# Comparing nanobody variants against an RsbU N-terminal domain protein

The starting design is a 124-residue nanobody with no reliably predicted position on its target, a phosphoserine phosphatase RsbU N-terminal domain-containing protein from Nocardioides. All complexes here are modeled, and the binding outcomes drawn from them are predictions rather than measurements.

Target sequence: MAGDVTDPLERFRLDYAPLLLRHLARRDESGLQAAYQLGRRAMQESVGLLDVVRVHNDLFLEVLATVRHLDEVLDLTETASTLLIDLVASFEVAQRGFMDARRGAQPE

Starting nanobody: QVQLQESGGGLVQPGSSLRLSCAASGFLVILFRMHWVRQAPGKGPEWVSSIISFGGITNYATSVKGRFSISRDNPSKTLYLQMNSLRPEDSAVYYCAARLPDPEPDFSLDFDYRGQGTQVTVSS

Computed backbone of the complex, before any changes:
């Protein structure tokens, strides 16, 4: 399904949604690593950081719309945050490497 | 407590329509891909249809494609199966079932949760 989509952002959304949903249910440690790798792939396909965060928020808000109790909201938000952090960490690592290369190549 | 409660079955004549409902409670239903499975007397279970959490992507067994339509309402935690042009071979107990998204094919019968079922009987 995701392999048939040519738009990198839509492909990211299709791959991220099941990862988020499974992580919210099971808090599987492999979900964290998978989110990091998916972030790396998205960046390599020129999907922006703001786009991936917006996808996360859109999907997560749909989950929260079905929740009735504050303690569930707090728990789900904490769980979702751990996945989001690993998703965006790949962008931070790449940006750090990019900035380091720029410093070394800057003309004086 | 996890609960999946099917309703809407009955005895109908061939060519009739029925709409099955499945009310879910006790878990975050929106996290799950939802399924209908049926089992006729003396036969093994048969996967019928599935629907993902978002976006309405659906799949059907070839035996029901074009006649059955699956849908879900995430706010009410309810799954539906519209069954049109019913045939005697559609007679079965129909179960709703839930499985977290994974690489398993939709027709897998390995579910996280399954209801107790509702009887559909199609006879002259």

Residues are numbered sequentially along each chain, not by an antibody scheme. Every mutation is in the binder, and each variant is built on and compared with the running best, initially the starting design.

## 1. I30V

I30V in CDR1 leaves predicted binding about the same. Valine keeps the branched, nonpolar character of isoleucine with one carbon fewer. Neither design docks convincingly, and I30 stays.

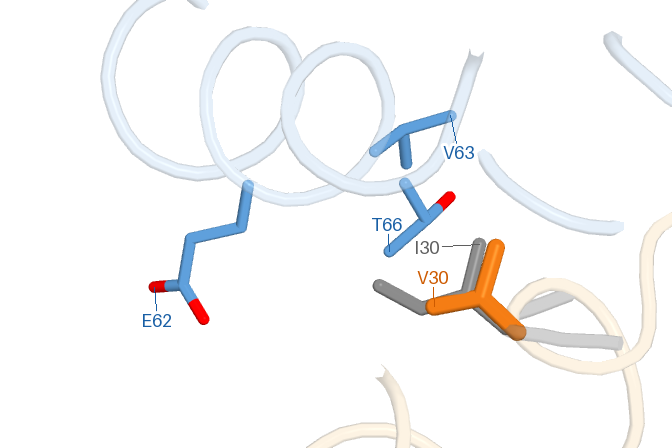
I30V, with the old side chain in gray, the new one in orange, and target E62, V63 and T66 in blue. These views use one predicted model apiece and draw its polar contacts as dashes; the text follows the consensus of the predictions, so the two can differ.

## 2. F54M

F54M in CDR2 gives a predicted loss. A flexible chain replaces a flat aromatic ring, but without a dependable pose, no contact explains the result.

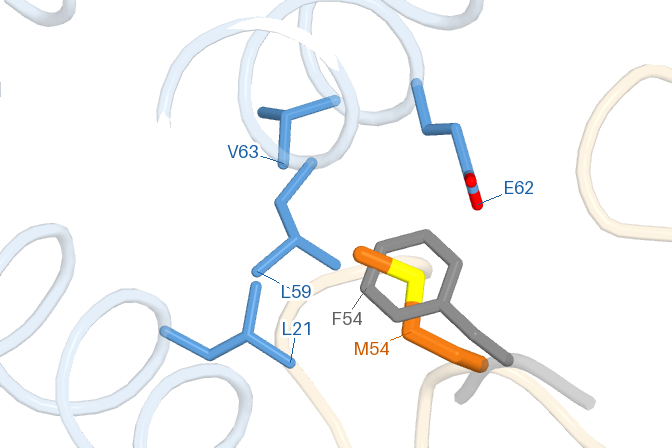
F54M with target L21, L59, E62 and V63.

## 3. L28Y/L31V

With L28Y/L31V, predicted binding is weaker. One CDR1 leucine becomes larger and more polar while the other shrinks. The placement remains uncertain, and the two effects cannot be separated.

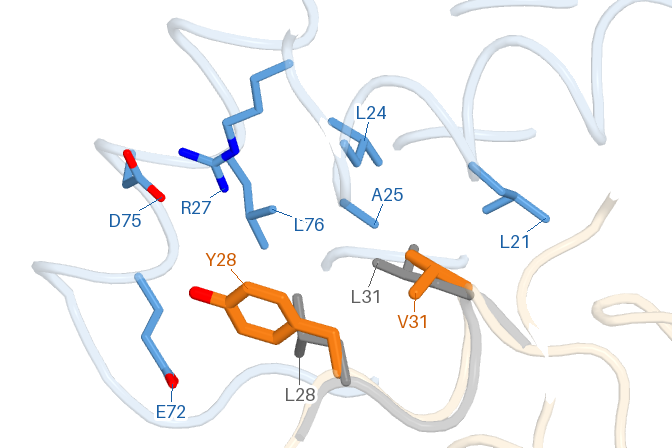
L28Y/L31V with target residues including L21, L24, E72 and L76.

## 4. L31F

L31F produces a predicted loss. This CDR1 position stays hydrophobic, so size or shape may matter, though the model is too uncertain to show how.

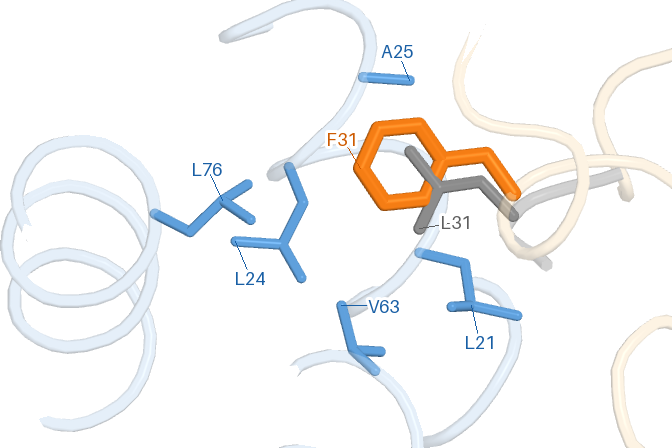
L31F with target L21, L24, A25, V63 and L76.

## 5. S53V

S53V in CDR2 weakens predicted binding. Valine removes a hydroxyl and adds branching beside the backbone. Either could be costly, and there are no reliable contacts to distinguish them.

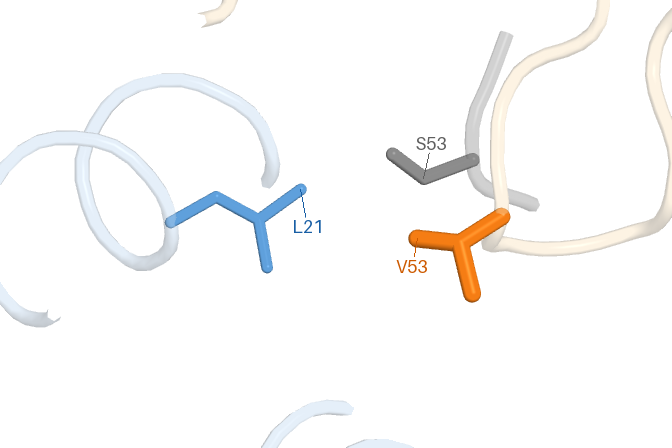
S53V with target L21.

## 6. D102E

D102E in CDR3 makes essentially no difference to predicted binding. The longer acidic side chain forms a salt bridge with target R22 in the model, but an attractive charge pair need not improve a design overall. The start remains the running best.

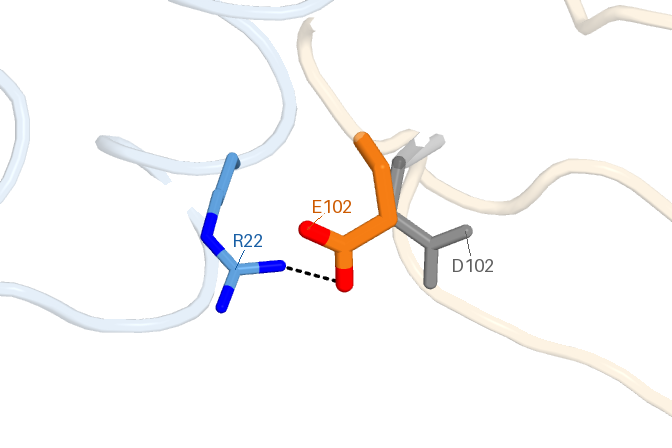
D102E with target R22.

## 7. L28F/I57M

L28F/I57M brings a predicted loss. Both mutations, in CDR1 and CDR2 respectively, exchange one hydrophobic shape for another. With the docking unresolved, the cause is unclear.

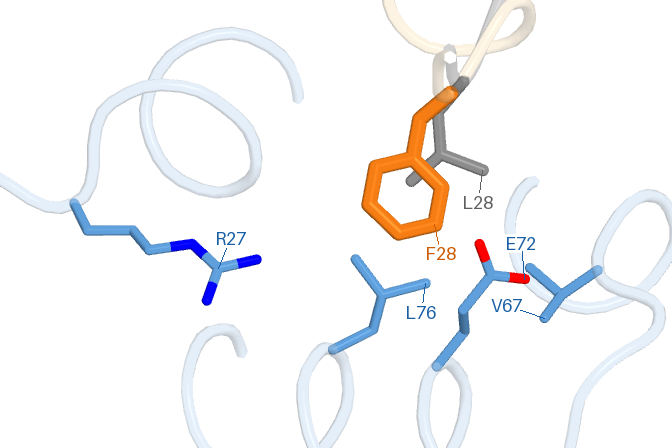
L28F with target R27, V67, E72 and L76.

## 8. V29L/I52A/D102G

V29L/I52A/D102G brings a predicted gain and becomes the running best. With one mutation in each CDR, the nanobody now has a defined position against the target's helices.

The new residues contribute little direct contact: L29 and A52 have no consistent target partner, and G102 only grazes target R22. They may instead help the loops adopt a suitable shape, for instance through glycine's backbone freedom, but none can be credited individually.

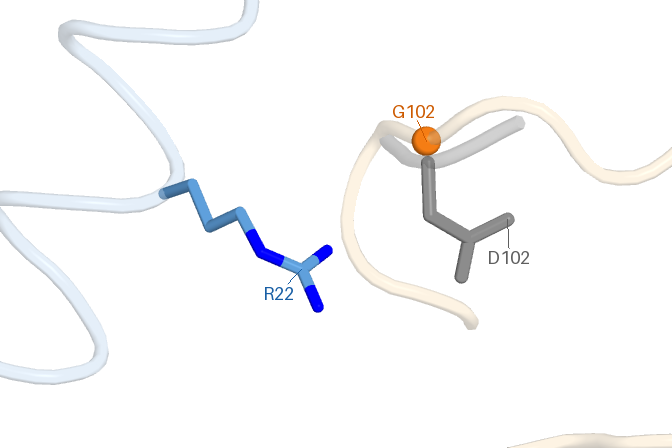
D102G with target R22.

## 9. I57T

With I57T in CDR2, predicted binding is stronger, and the mutation is carried forward. Isoleucine rests against target M1, whereas threonine makes no lasting target contact, so the contacts do not explain the gain. A smaller, more polar residue may simply suit this position outside the main interface.

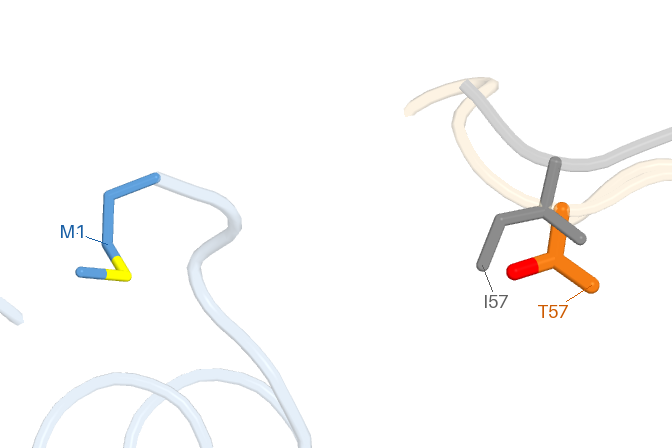
I57T with target M1.

## 10. L31M

L31M results in a predicted loss. The binder's leucine nestles among target L21, L24, A25 and V63, a nonpolar patch formed by two helical stretches. Methionine keeps L24 and A25 but loses L21 and V63, suggesting that an unbranched chain fills this patch less well.

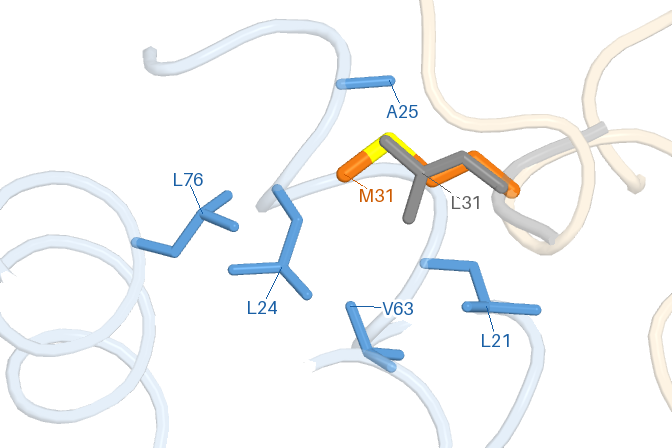
L31M with target L21, L24, A25, V63 and L76.

## 11. I30E

I30E causes a large predicted loss. In the running best, isoleucine lies against target E62, V63 and T66, while the variant has no dependable pose. Glutamate would put a negative charge near both acidic E62 and nonpolar V63, probably combining repulsion with the cost of shedding water.

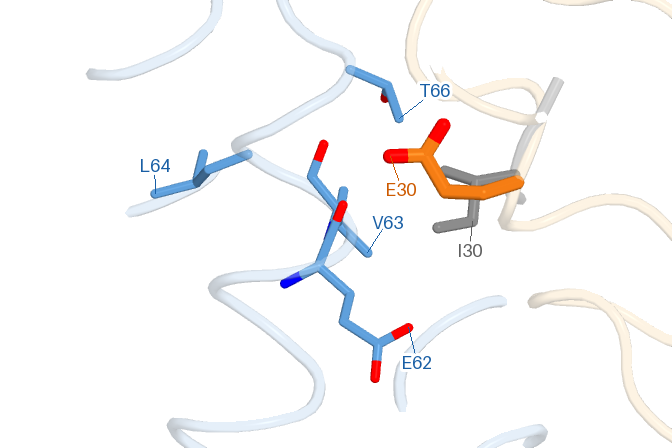
I30E, overlaid on the earlier design's pose, with target E62, V63, L64 and T66.

## 12. L28Q

After L28Q, predicted binding is much weaker. Leucine contacts target V67, in a loop, and the helical residues E72 and L76. Glutamine is similar in size, but its polar amide is probably a poor partner for V67 and L76, and the nanobody's placement becomes uncertain.

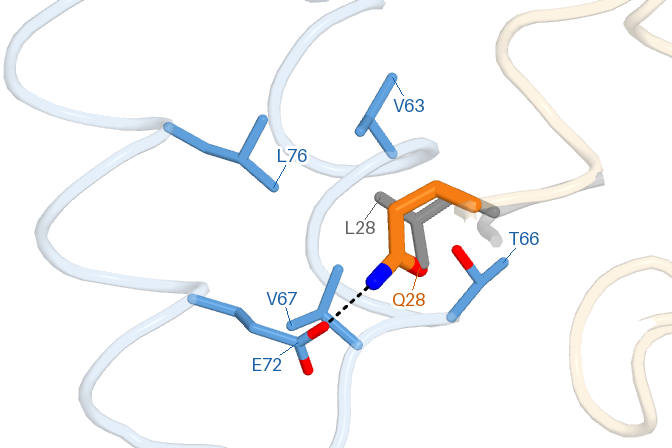
L28Q with target V63, T66, V67, E72 and L76.

## 13. S53I

S53I leads to a large predicted loss. Serine only brushes target L21, and a larger hydrophobic residue might seem a way to extend that contact. Instead, the variant no longer docks reliably. Together with S53V, this suggests that the position needs serine's small size or its hydroxyl.

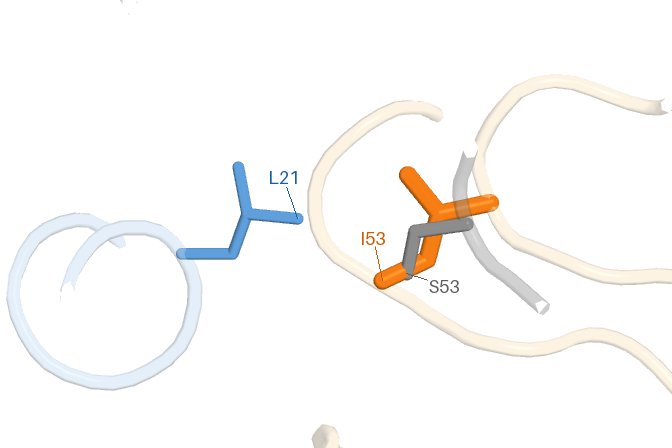
S53I with target L21.

## 14. L31R

L31R sharply weakens predicted binding. Leucine's packing with target L21, L24, A25 and V63 gives way to an unresolved pose. That nonpolar patch probably cannot accommodate arginine's length or compensate for burying its charge.

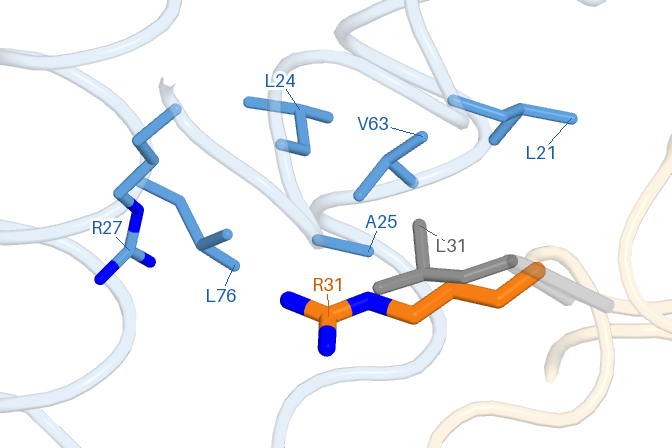
L31R with target L21, L24, A25, R27, V63 and L76.

## 15. I30W

For I30W, the outcome is a large predicted loss. Isoleucine fits against target E62, V63 and T66, but tryptophan leaves the binder without a clear position. Its double ring is probably too bulky here. The smaller valine is tolerated in variant 1, although that comparison involves two uncertain poses.

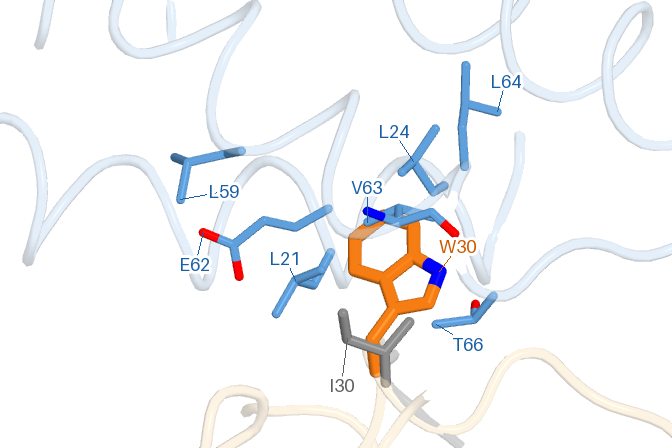
I30W, overlaid on the earlier design's pose, with target residues including E62, V63 and T66.

## 16. F54I/G102Y

F54I/G102Y yields a predicted gain, and both mutations enter the running best. In CDR2, isoleucine retains phenylalanine's contact with target L21 but gives up L59 and E62. In CDR3, tyrosine lies against target R22, which glycine hardly reaches.

Aromatic rings often pack well against arginine, so the new contact may outweigh the lost ones. This pair alone cannot establish what each mutation contributes.

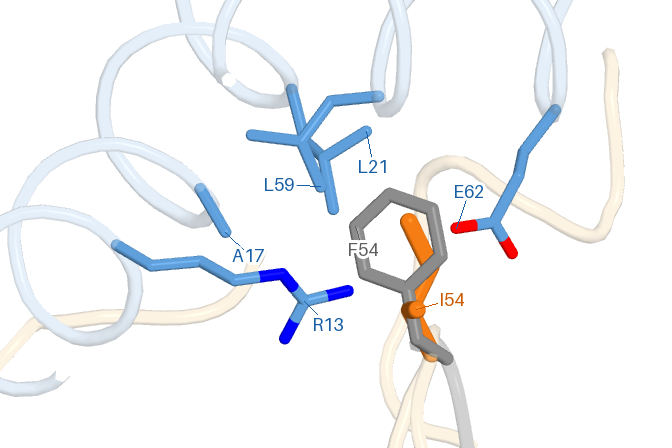
F54I with target R13, A17, L21, L59 and E62.

## 17. P101Y/Y102M

With P101Y/Y102M in CDR3, predicted binding is far weaker. Tyrosine at 101 preserves proline's contacts with target P18 and L21, but the backbone hydrogen bond to target R22 disappears. Methionine at 102 only skims that arginine. Elsewhere, binder L100 loses target A25, while binder I54 picks up target E62.

Proline's rigidity may hold CDR3 in a shape that presents its neighbors to the helix, though either mutation could drive the loss.

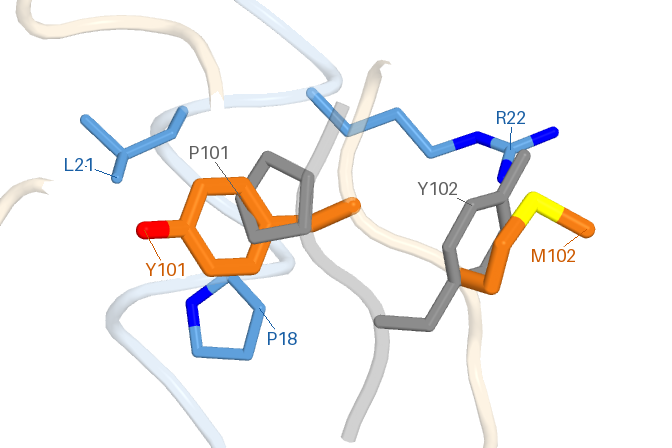
P101Y/Y102M with target P18, L21 and R22.

## 18. I54F

I54F strengthens predicted binding and is kept. Isoleucine reaches only target L21, whereas the restored ring spans L21, L59 and E62. Its broad face appears better suited to bridging the two helical stretches.

This running best differs from variant 9 only by G102Y and ranks above it, which isolates tyrosine as beneficial. The gain in variant 16 therefore conceals an unfavorable mutation, F54I.

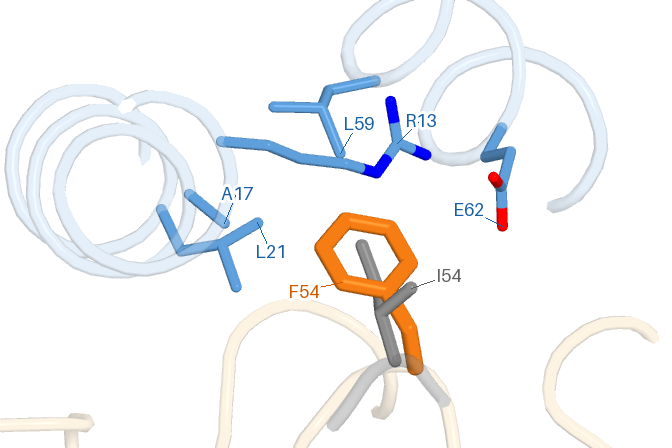
I54F with target R13, A17, L21, L59 and E62.

## 19. L28T/Y102L

L28T/Y102L gives a large predicted loss and is not kept. In the running best, binder L28 meets target V67, E72 and L76, and binder Y102 meets target R22. The variant has no trustworthy pose. A shorter, polar residue at 28 and removal of the ring at 102 could each contribute.

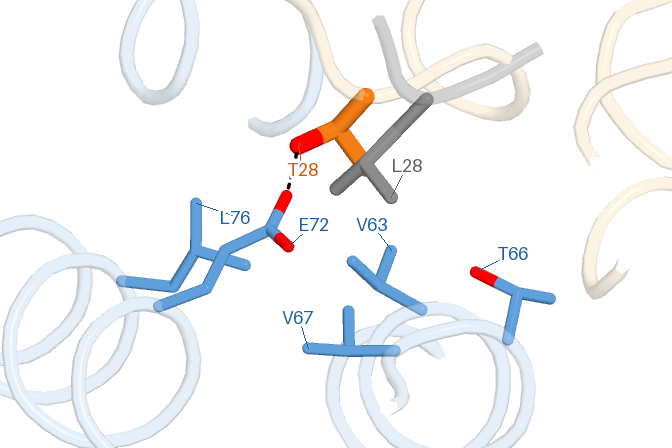
L28T with target V63, T66, V67, E72 and L76.

## The overall best design

Variant 18 is the overall best, carrying V29L/I52A/I57T/D102Y relative to the start. Its predicted binding is far stronger than the starting design's, and its interface is modeled with confidence.

Final sequence: QVQLQESGGGLVQPGSSLRLSCAASGFLLILFRMHWVRQAPGKGPEWVSSIASFGGTTNYATSVKGRFSISRDNPSKTLYLQMNSLRPEDSAVYYCAARLPYPEPDFSLDFDYRGQGTQVTVSS

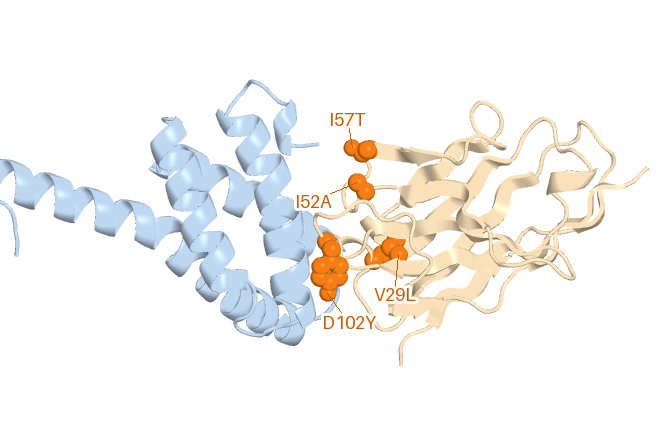
The whole final complex, with the target in pale blue, the binder in pale orange, and side chains that differ from the start as orange spheres.

## What this target wants from a binder

The predictions favor closely fitted hydrophobic side chains against a mostly helical surface. In CDR1, that means leucine at 28 against target V67, E72 and L76, a compact aliphatic residue such as isoleucine at 30 against target E62, V63 and T66, and leucine at 31 against target L21, L24, A25 and V63. In CDR2, phenylalanine at 54 spans target L21, L59 and E62 and is preferred to methionine or isoleucine.

In CDR3, the favored arrangement gathers binder L100, P101 and Y102 around target R22. L100 also reaches target A25, although no variant tests it. P101 adds packing with target P18 and L21 and a backbone hydrogen bond to R22. At 102, tyrosine's aromatic packing accompanies a predicted gain, whereas glutamate's salt bridge in the starting background brings none.

Around these contacts, the predictions favor serine at 53 and threonine at 57, while binder L29 and A52 are supported only as part of a combination. They argue against charge at 30 or 31, polar residues at 28, bulky rings in place of the CDR1 contact residues, and branched hydrophobic residues at 53. Even among nonpolar side chains, predicted binding depends on size and shape.